Interviewer: The target is a carrier domain-containing protein from Nocardioidaceae, possibly just one domain of it: MTIDTTEATLDRVGEAITDVIGPDHSAGTLTADTLLFGSLPELDSLALVELITVLEDRFGFEMDEDDINAEVFESVGSLAEYVGAQLG

The starting binder is a nanobody: QVKLQESGGGLVQPGGSLRLSCASSVPVSSFLGIGWYRQAPGKQRELVAGIILGVILEYADSVKGRFTISRDDAKNTVFLQMNSLTTEDTAVYYCNAFLYRRRRYSEYWGQGTQVTVSS

The two are predicted to dock like this:
């Protein structure tokens, strides 16, 4: 089995989220199950745009506008899966 | 060109209701986020209510239970139903939207509509 790098991607996506909303966010420690719009009230429309920009810059991909949807942005985990798939 | 046009503001007594409309020149479904901000004299502009990614509703704590955001896709219009108004709701209300396409975002604001809650 190939070593799964999903955990590293999860950590880097979590760092991007924290950089956008600040280290004192209300969700505590981010995990794959952390809901982006349920647990992070700091993540509004402007923060979402900033997060997309940060992810594209740090991971080197272009997010397809059809992928900017509630399913991809459901949780830290779902976003990390999406980002990992773009690198792959 | 995306254009946003607010209407529905006016003078209302405390406890009254108003319905604001934001007509968009493009389909509302095109926006990453669309919603309402307000600015009272001498205060910073603040979020009132928004629709994110078409389905996620957000509200400022101060308006939860009193205000309802909704949309009518056939009319390219977003509404803010404001009930149980108090003098603290007096402000200019602005429609705001974000469009993200081809790695670019664009932010749009309407001209604002005045809401005044007074006896």
């Amino acid at each position: 089995m190939t070593i799964d790098t999903t955990e590293a991607t999860l950590d880097r996506v979590g760092e991007a989220i924290t950089d956008v909303i600040g280290p004192d966010h209300s969700a505590g420690t981010l995990t794959a199950d952390t809901l982006l719009f349920g647990s992070l009230p700091e993540l509004d429309s402007l923060a979402l745009v900033e997060l997309i920009t940060v992810l594209e810059d740090r991971f080197g991909f272009e997010m397809d506008e059809d992928d900017i949807n509630a399913e991809v942005f459901e949780s830290v985990g779902s976003l990390a899966e999406y980002v990992g798939a773009q690198l792959g | 060109q995306v254009k946003l046009q607010e209407s529905g503001g006016g003078l209302v007594q405390p406890g009254g209701s108003l319905r604001l409309s934001c007509a968009s020149s493009v389909p509302v479904s095109s926006f990453l986020g669309i919603g309402w901000y307000r600015q009272a004299p001498g205060k910073q502009r603040e979020l009132v209510a928004g629709i994110i990614l078409g389905v996620i509703l957000e509200y400022a704590d101060s308006v939860k239970g009193r205000f309802t955001i909704s949309r009518d896709d056939a009319k390219n219009t977003v509404f803010l139903q404001m009930n149980s108004l108090t003098t603290e709701d007096t402000a200019v209300y602005y429609c705001n939207a974000f469009l993200y396409r081809r790695r670019r975002y664009s932010e749009y604001w309407g001209q604002g509509t005045q809401v005044t809650v007074s006896s």

Where do they meet?

Designer: All structures and outcomes here are computed predictions, not measurements. Numbering runs sequentially along each chain, without an antibody scheme.

The target offers a largely helical site with hydrophobic Phe37, Leu46, Leu48, Val49, Ile68 and Phe73, alongside acidic Asp44, Glu56, Glu62 and Glu65. The binder meets it with Leu32 in CDR1, Ile52, Leu53 and Ile56 in CDR2, and Phe98, Tyr100, Arg101, Arg103 and Tyr105 in CDR3. Each variant is built on the best design so far, the incumbent, and compared with it.

Interviewer: Which direction does binding move with I52K?

Designer: Downward, in the prediction, so the change is dropped. The binder's Ile52 rests against target Phe37 and Asp44. Lysine might seem a partner for that aspartate, but it cannot be placed reliably, so losing a hydrophobic contact with Phe37 is only a possible explanation.

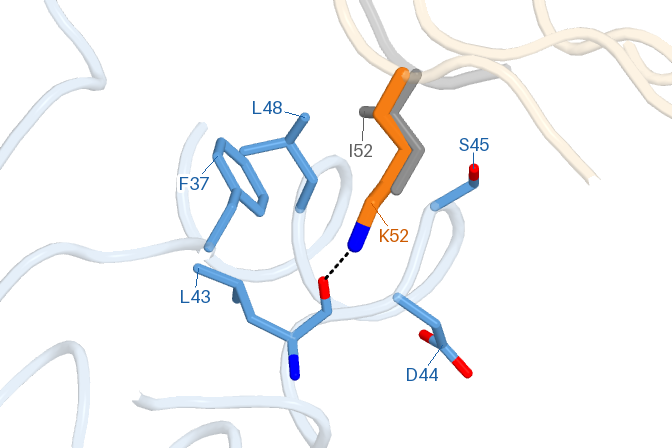
I52K is shown with the old side chain gray, the new one orange, and target residues, including Phe37 and Asp44, blue. Dashes in these pictures mark polar contacts in a single prediction; some don't hold up in repeat predictions, and the text doesn't count them.

Interviewer: What's the binding outcome of Y100L?

Designer: No meaningful shift is predicted, and Tyr100 stays. The tyrosine touches target Ile52 and Ile68 and hydrogen-bonds to Glu56; leucine, lacking a hydroxyl, touches Glu65 and Ile68. Binder Tyr105 picks up target Ile52, perhaps compensating, while binder Leu32 loses target Val49 and binder Arg101 loses its salt bridge to Glu65.

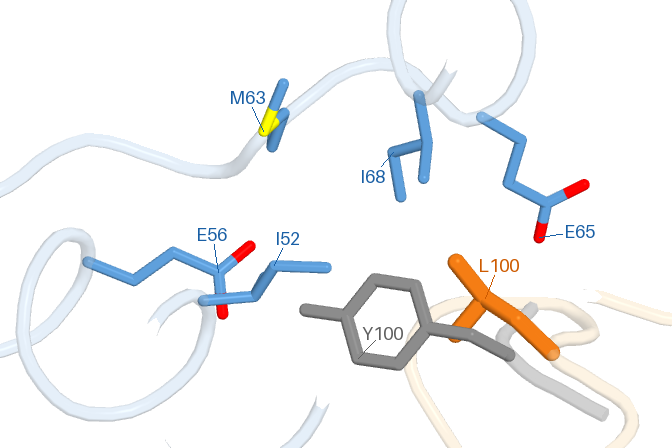
Y100L appears beside target Ile52, Glu56, Glu65 and Ile68.

Interviewer: Up, down, or flat: binding after L53F?

Designer: Flat, as modelled, so leucine remains. Binder Leu53 nestles among target Phe37, Leu48, Ile68, Asn69 and Phe73. Phenylalanine keeps them all and adds Ala70, suggesting room for a larger hydrophobic group. Other contacts come and go: binder Tyr100, for example, gains a hydrogen bond to target Thr53 but leaves Ile68.

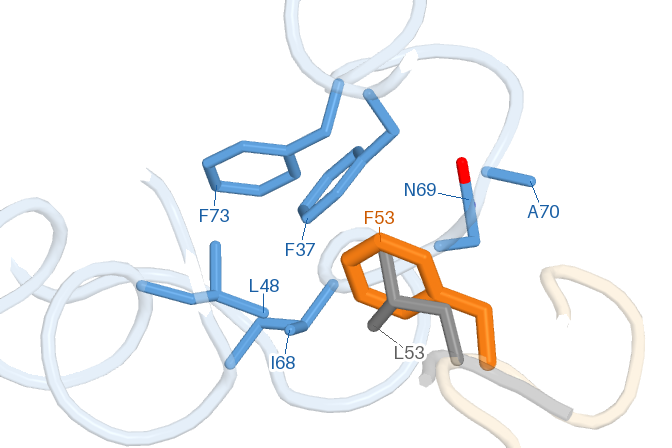
L53F sits among target Phe37, Leu48, Ile68, Asn69, Ala70 and Phe73.

Interviewer: Which way does binding move with F98L?

Designer: Upward, by prediction, making this the incumbent. In CDR3, phenylalanine lies against target Ser45, Leu46 and Val49; leucine keeps Ser45 and Leu46. Binder Arg101 also loses its salt bridge to target Glu65. Those losses don't explain a gain, though the ring may have been crowding the helix.

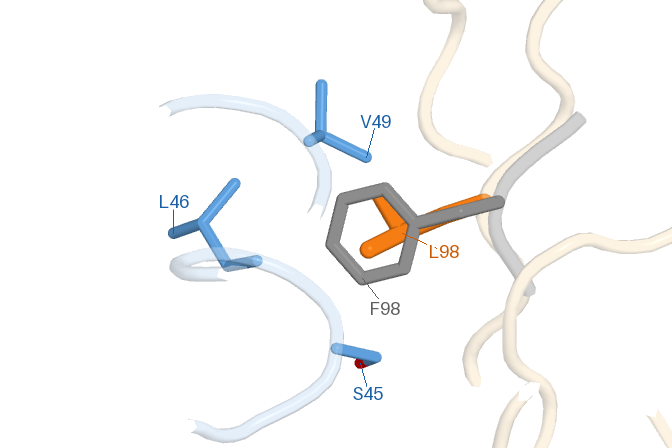
F98L faces target Ser45, Leu46 and Val49.

Interviewer: What does G33A do to binding?

Designer: Nothing appreciable is predicted, so glycine stays. Either residue at this CDR1 position only grazes target Ser45. The added methyl seems tolerated, and a new contact between binder Leu53 and target Ala70 brings no evident benefit.

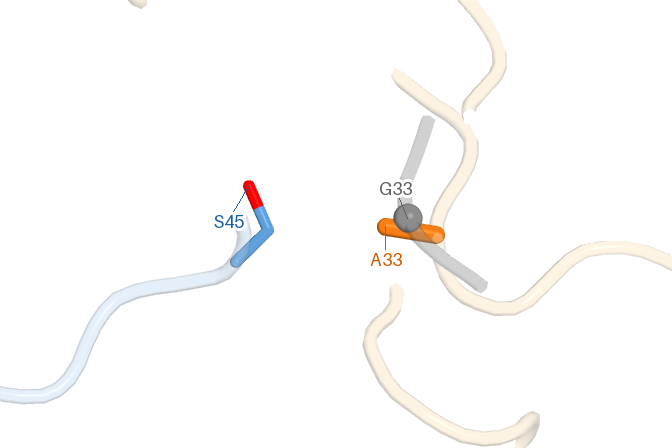
G33A is shown with target Ser45.

Interviewer: Is binding up, down, or flat after R101I?

Designer: Predicted flat, and the incumbent stands. Binder Arg101 now only brushes target Glu65, as does isoleucine. With the salt bridge already gone, the charge probably has little to contribute.

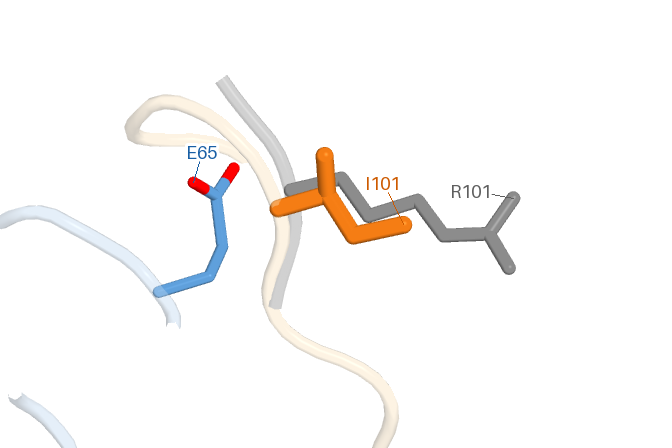
R101I appears next to target Glu65.

Interviewer: Where does binding go with R103H?

Designer: Nowhere; it is computed to stay level, so arginine is retained. Binder Arg103 touches target Glu56 and Glu62, forms a salt bridge with Asp57 and hydrogen-bonds to the Phe61 backbone. Histidine keeps only Glu62. Those polar interactions may barely repay the cost of displacing water.

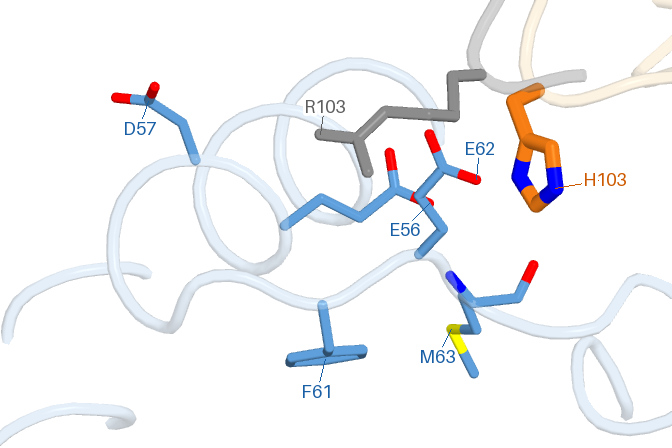
R103H is drawn with target Glu56, Asp57, Phe61 and Glu62.

Interviewer: What's the binding outcome of L53I?

Designer: A predicted reduction, so it is set aside. Isoleucine keeps target Phe37 and reaches Ala70, but gives up leucine's contacts with Leu48, Ile68, Asn69 and Phe73. The two are the same size, so branching nearer the backbone probably spoils the fit.

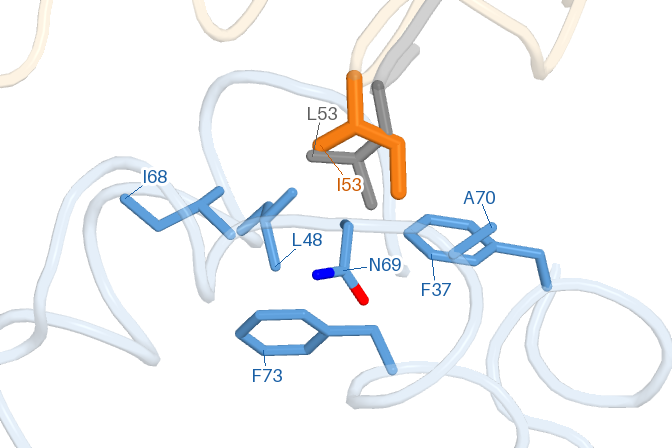
L53I is shown among target Phe37, Leu48, Ile68, Asn69, Ala70 and Phe73.

Interviewer: Up, down, or flat: binding after R101K?

Designer: Flat in the prediction, leaving the incumbent unchanged. Lysine preserves the positive charge and settles against target Glu65, which arginine merely skims. Together with the isoleucine result, that suggests an undemanding position.

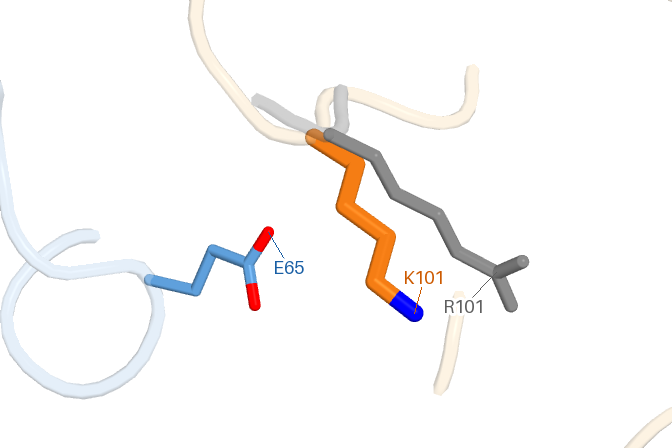
R101K lies beside target Glu65.

Interviewer: Which direction does binding take with V55W?

Designer: Downward, as modelled, so valine stays. This CDR2 valine hardly reaches target Ala70, whereas tryptophan rests on it, and binder Arg103 gains a salt bridge to target Glu56. The added contacts don't account for the decline; the bulky ring may suit the loop poorly.

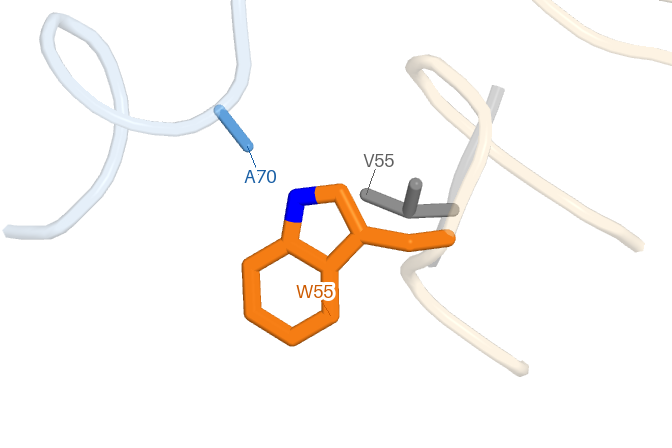
V55W is drawn with target Ala70.

Interviewer: What's the outcome for binding with R103N?

Designer: No real shift is expected, and the change isn't kept. Short, neutral asparagine holds on to target Glu62 while losing arginine's links to Glu56, Asp57 and Phe61. As with histidine, those links appear dispensable.

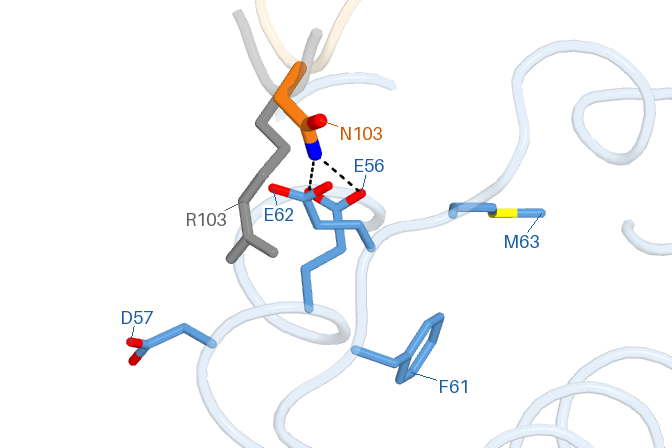
R103N appears with target Glu56, Asp57, Phe61 and Glu62.

Interviewer: Does binding rise, fall, or hold after E58D?

Designer: It is predicted to hold, so glutamate remains. Binder Glu58, in CDR2, touches target Asp44, while the shorter aspartate makes no lasting target contact. An encounter between two negative side chains is plausibly worth little.

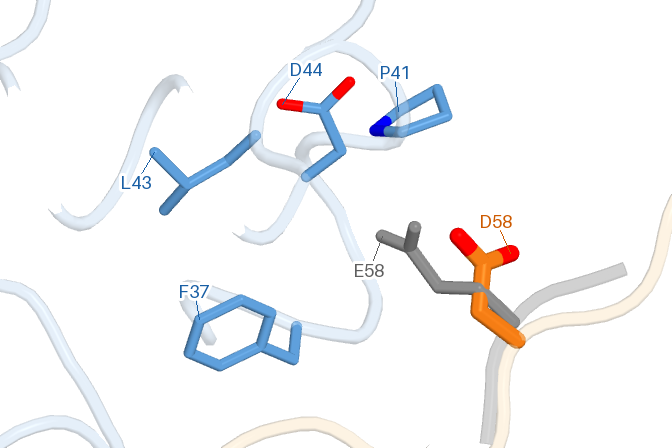
E58D is shown with target Phe37, Pro41, Leu43 and Asp44.

Interviewer: Which direction does binding move with I56F?

Designer: Upward, in the prediction, and this variant becomes the incumbent, carrying F98L+I56F. Binder Ile56 touches only target Phe37; phenylalanine spans Phe37 and Ala70. Its broad ring probably covers this nonpolar surface better. Binder Arg103 also gains a salt bridge to target Glu56, but that appears with V55W too, so it is a less convincing cause.

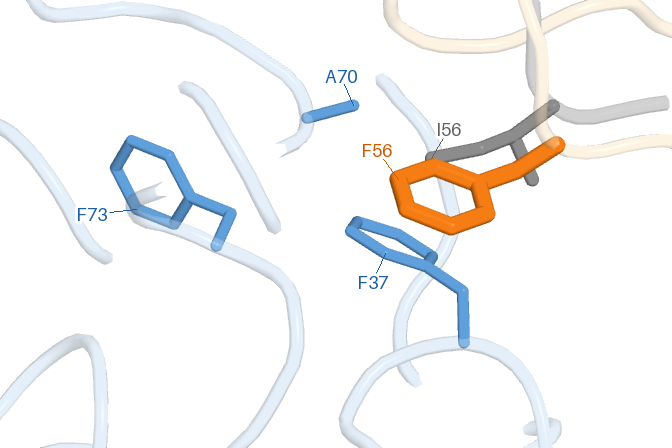
I56F faces target Phe37, Ala70 and Phe73.

Interviewer: What's the binding outcome of L53I on this new background?

Designer: Again a predicted reduction, so leucine stays. Here binder Leu53 contacts target Leu48, Ile68, Asn69, Ala70 and Phe73, and isoleucine retains only Asn69. Binder Leu32 gains target Ile68, while binder Tyr105 loses target Leu46. The shape preference seems to survive the neighbouring change.

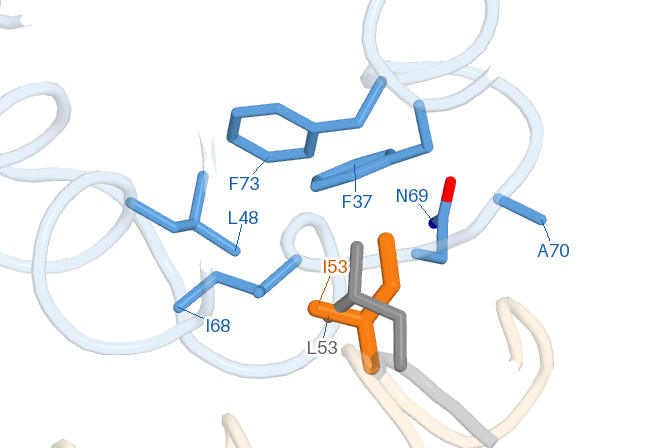
L53I is drawn with target Leu48, Ile68, Asn69, Ala70 and Phe73.

Interviewer: Up, down, or flat: binding after L53R?

Designer: Sharply down, as computed, and the change is discarded. Arginine touches target Ile68 and hydrogen-bonds to its backbone, but abandons leucine's other partners. Binder Ile52 also loses target Ser45. A charged group is costly to bury, and the hydrogen bond apparently cannot replace the hydrophobic fit.

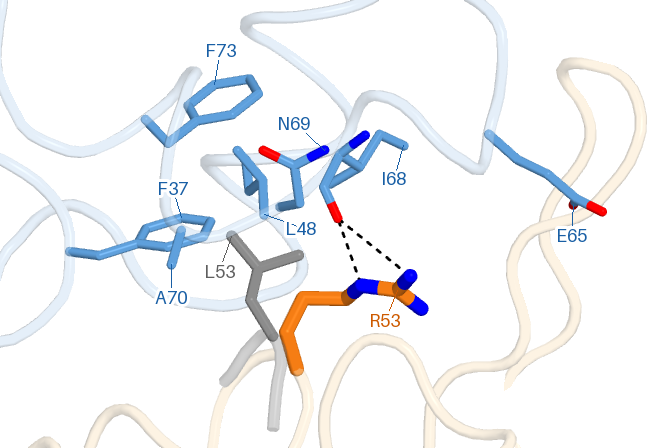
L53R appears with target Leu48, Glu65, Ile68 and Phe73.

Interviewer: Which way does L53Q move binding?

Designer: Downward, by prediction, so the incumbent holds. Glutamine keeps target Leu48 and Asn69 but loses Ile68, Ala70 and Phe73. Even without a charge, a polar tip seems a poor match for this patch.

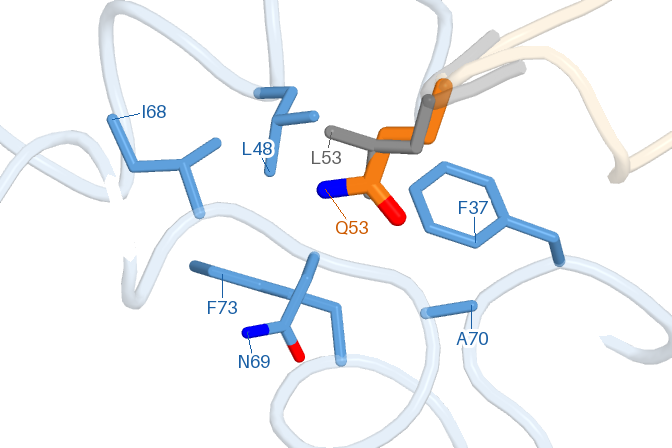
L53Q is shown with target Leu48, Ile68, Asn69, Ala70 and Phe73.

Interviewer: What's the binding outcome of L98A?

Designer: A predicted improvement, and it is carried forward. Leucine lies against target Ser45 and Leu46, whereas alanine scarcely meets Ser45. Binder Tyr105 gains contact with that serine as binder Ile52 loses it. Since each reduction from phenylalanine to leucine to alanine helps, less bulk may let CDR3 settle more comfortably against the helix.

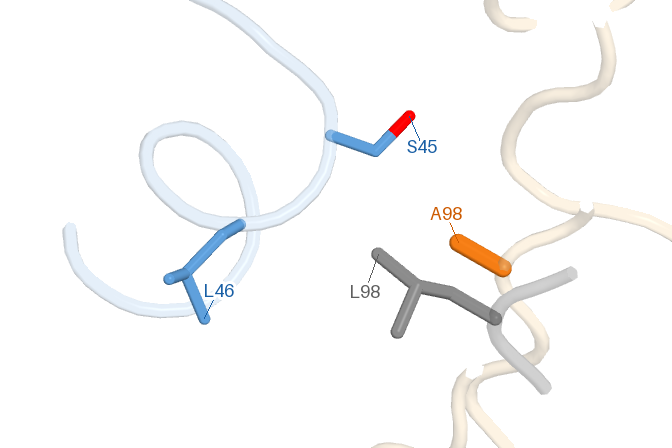
L98A faces target Ser45 and Leu46.

Interviewer: Which design is best overall?

Designer: The one with I56F+F98A relative to the start. It is predicted to bind far better than the starting nanobody, with moderate confidence in its modelled interface. Its sequence is: QVKLQESGGGLVQPGGSLRLSCASSVPVSSFLGIGWYRQAPGKQRELVAGIILGVFLEYADSVKGRFTISRDDAKNTVFLQMNSLTTEDTAVYYCNAALYRRRRYSEYWGQGTQVTVSS

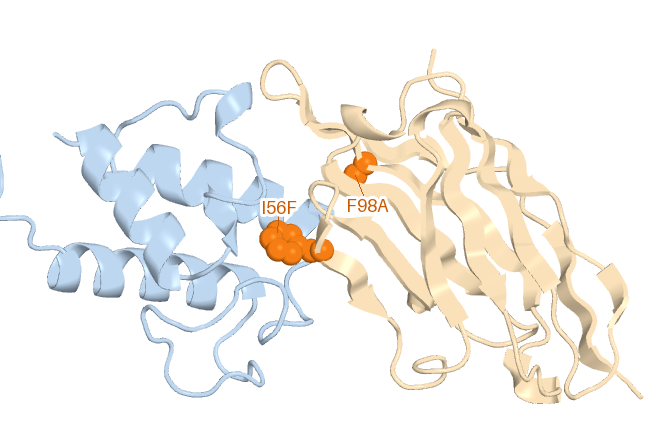
The whole final complex shows the target in pale blue and the binder in pale orange, with the side chains changed by I56F+F98A as orange spheres.

Interviewer: What does this target want from a binder?

Designer: The predictions favor a hydrophobic CDR2. Binder position 53 needs leucine or phenylalanine to reach target Leu48, Ile68 and Phe73. Position 56 prefers phenylalanine to isoleucine over target Phe37 and Ala70, and position 52 prefers isoleucine to lysine. In CDR3, position 98 does best small.

Binder Leu32, Tyr100 and Tyr105 cover the neighbouring helical surface, although leucine serves about as well at 100 and the other two are untested. Charge at binder positions 101 and 103 appears optional, despite the acidic target residues nearby.

The predictions argue against polar or charged residues or isoleucine at 53, lysine at 52, tryptophan at 55 and bulk at 98. They favor well-shaped hydrophobic side chains in CDR2, with room left beside the target helix carrying Ser45 and Leu46.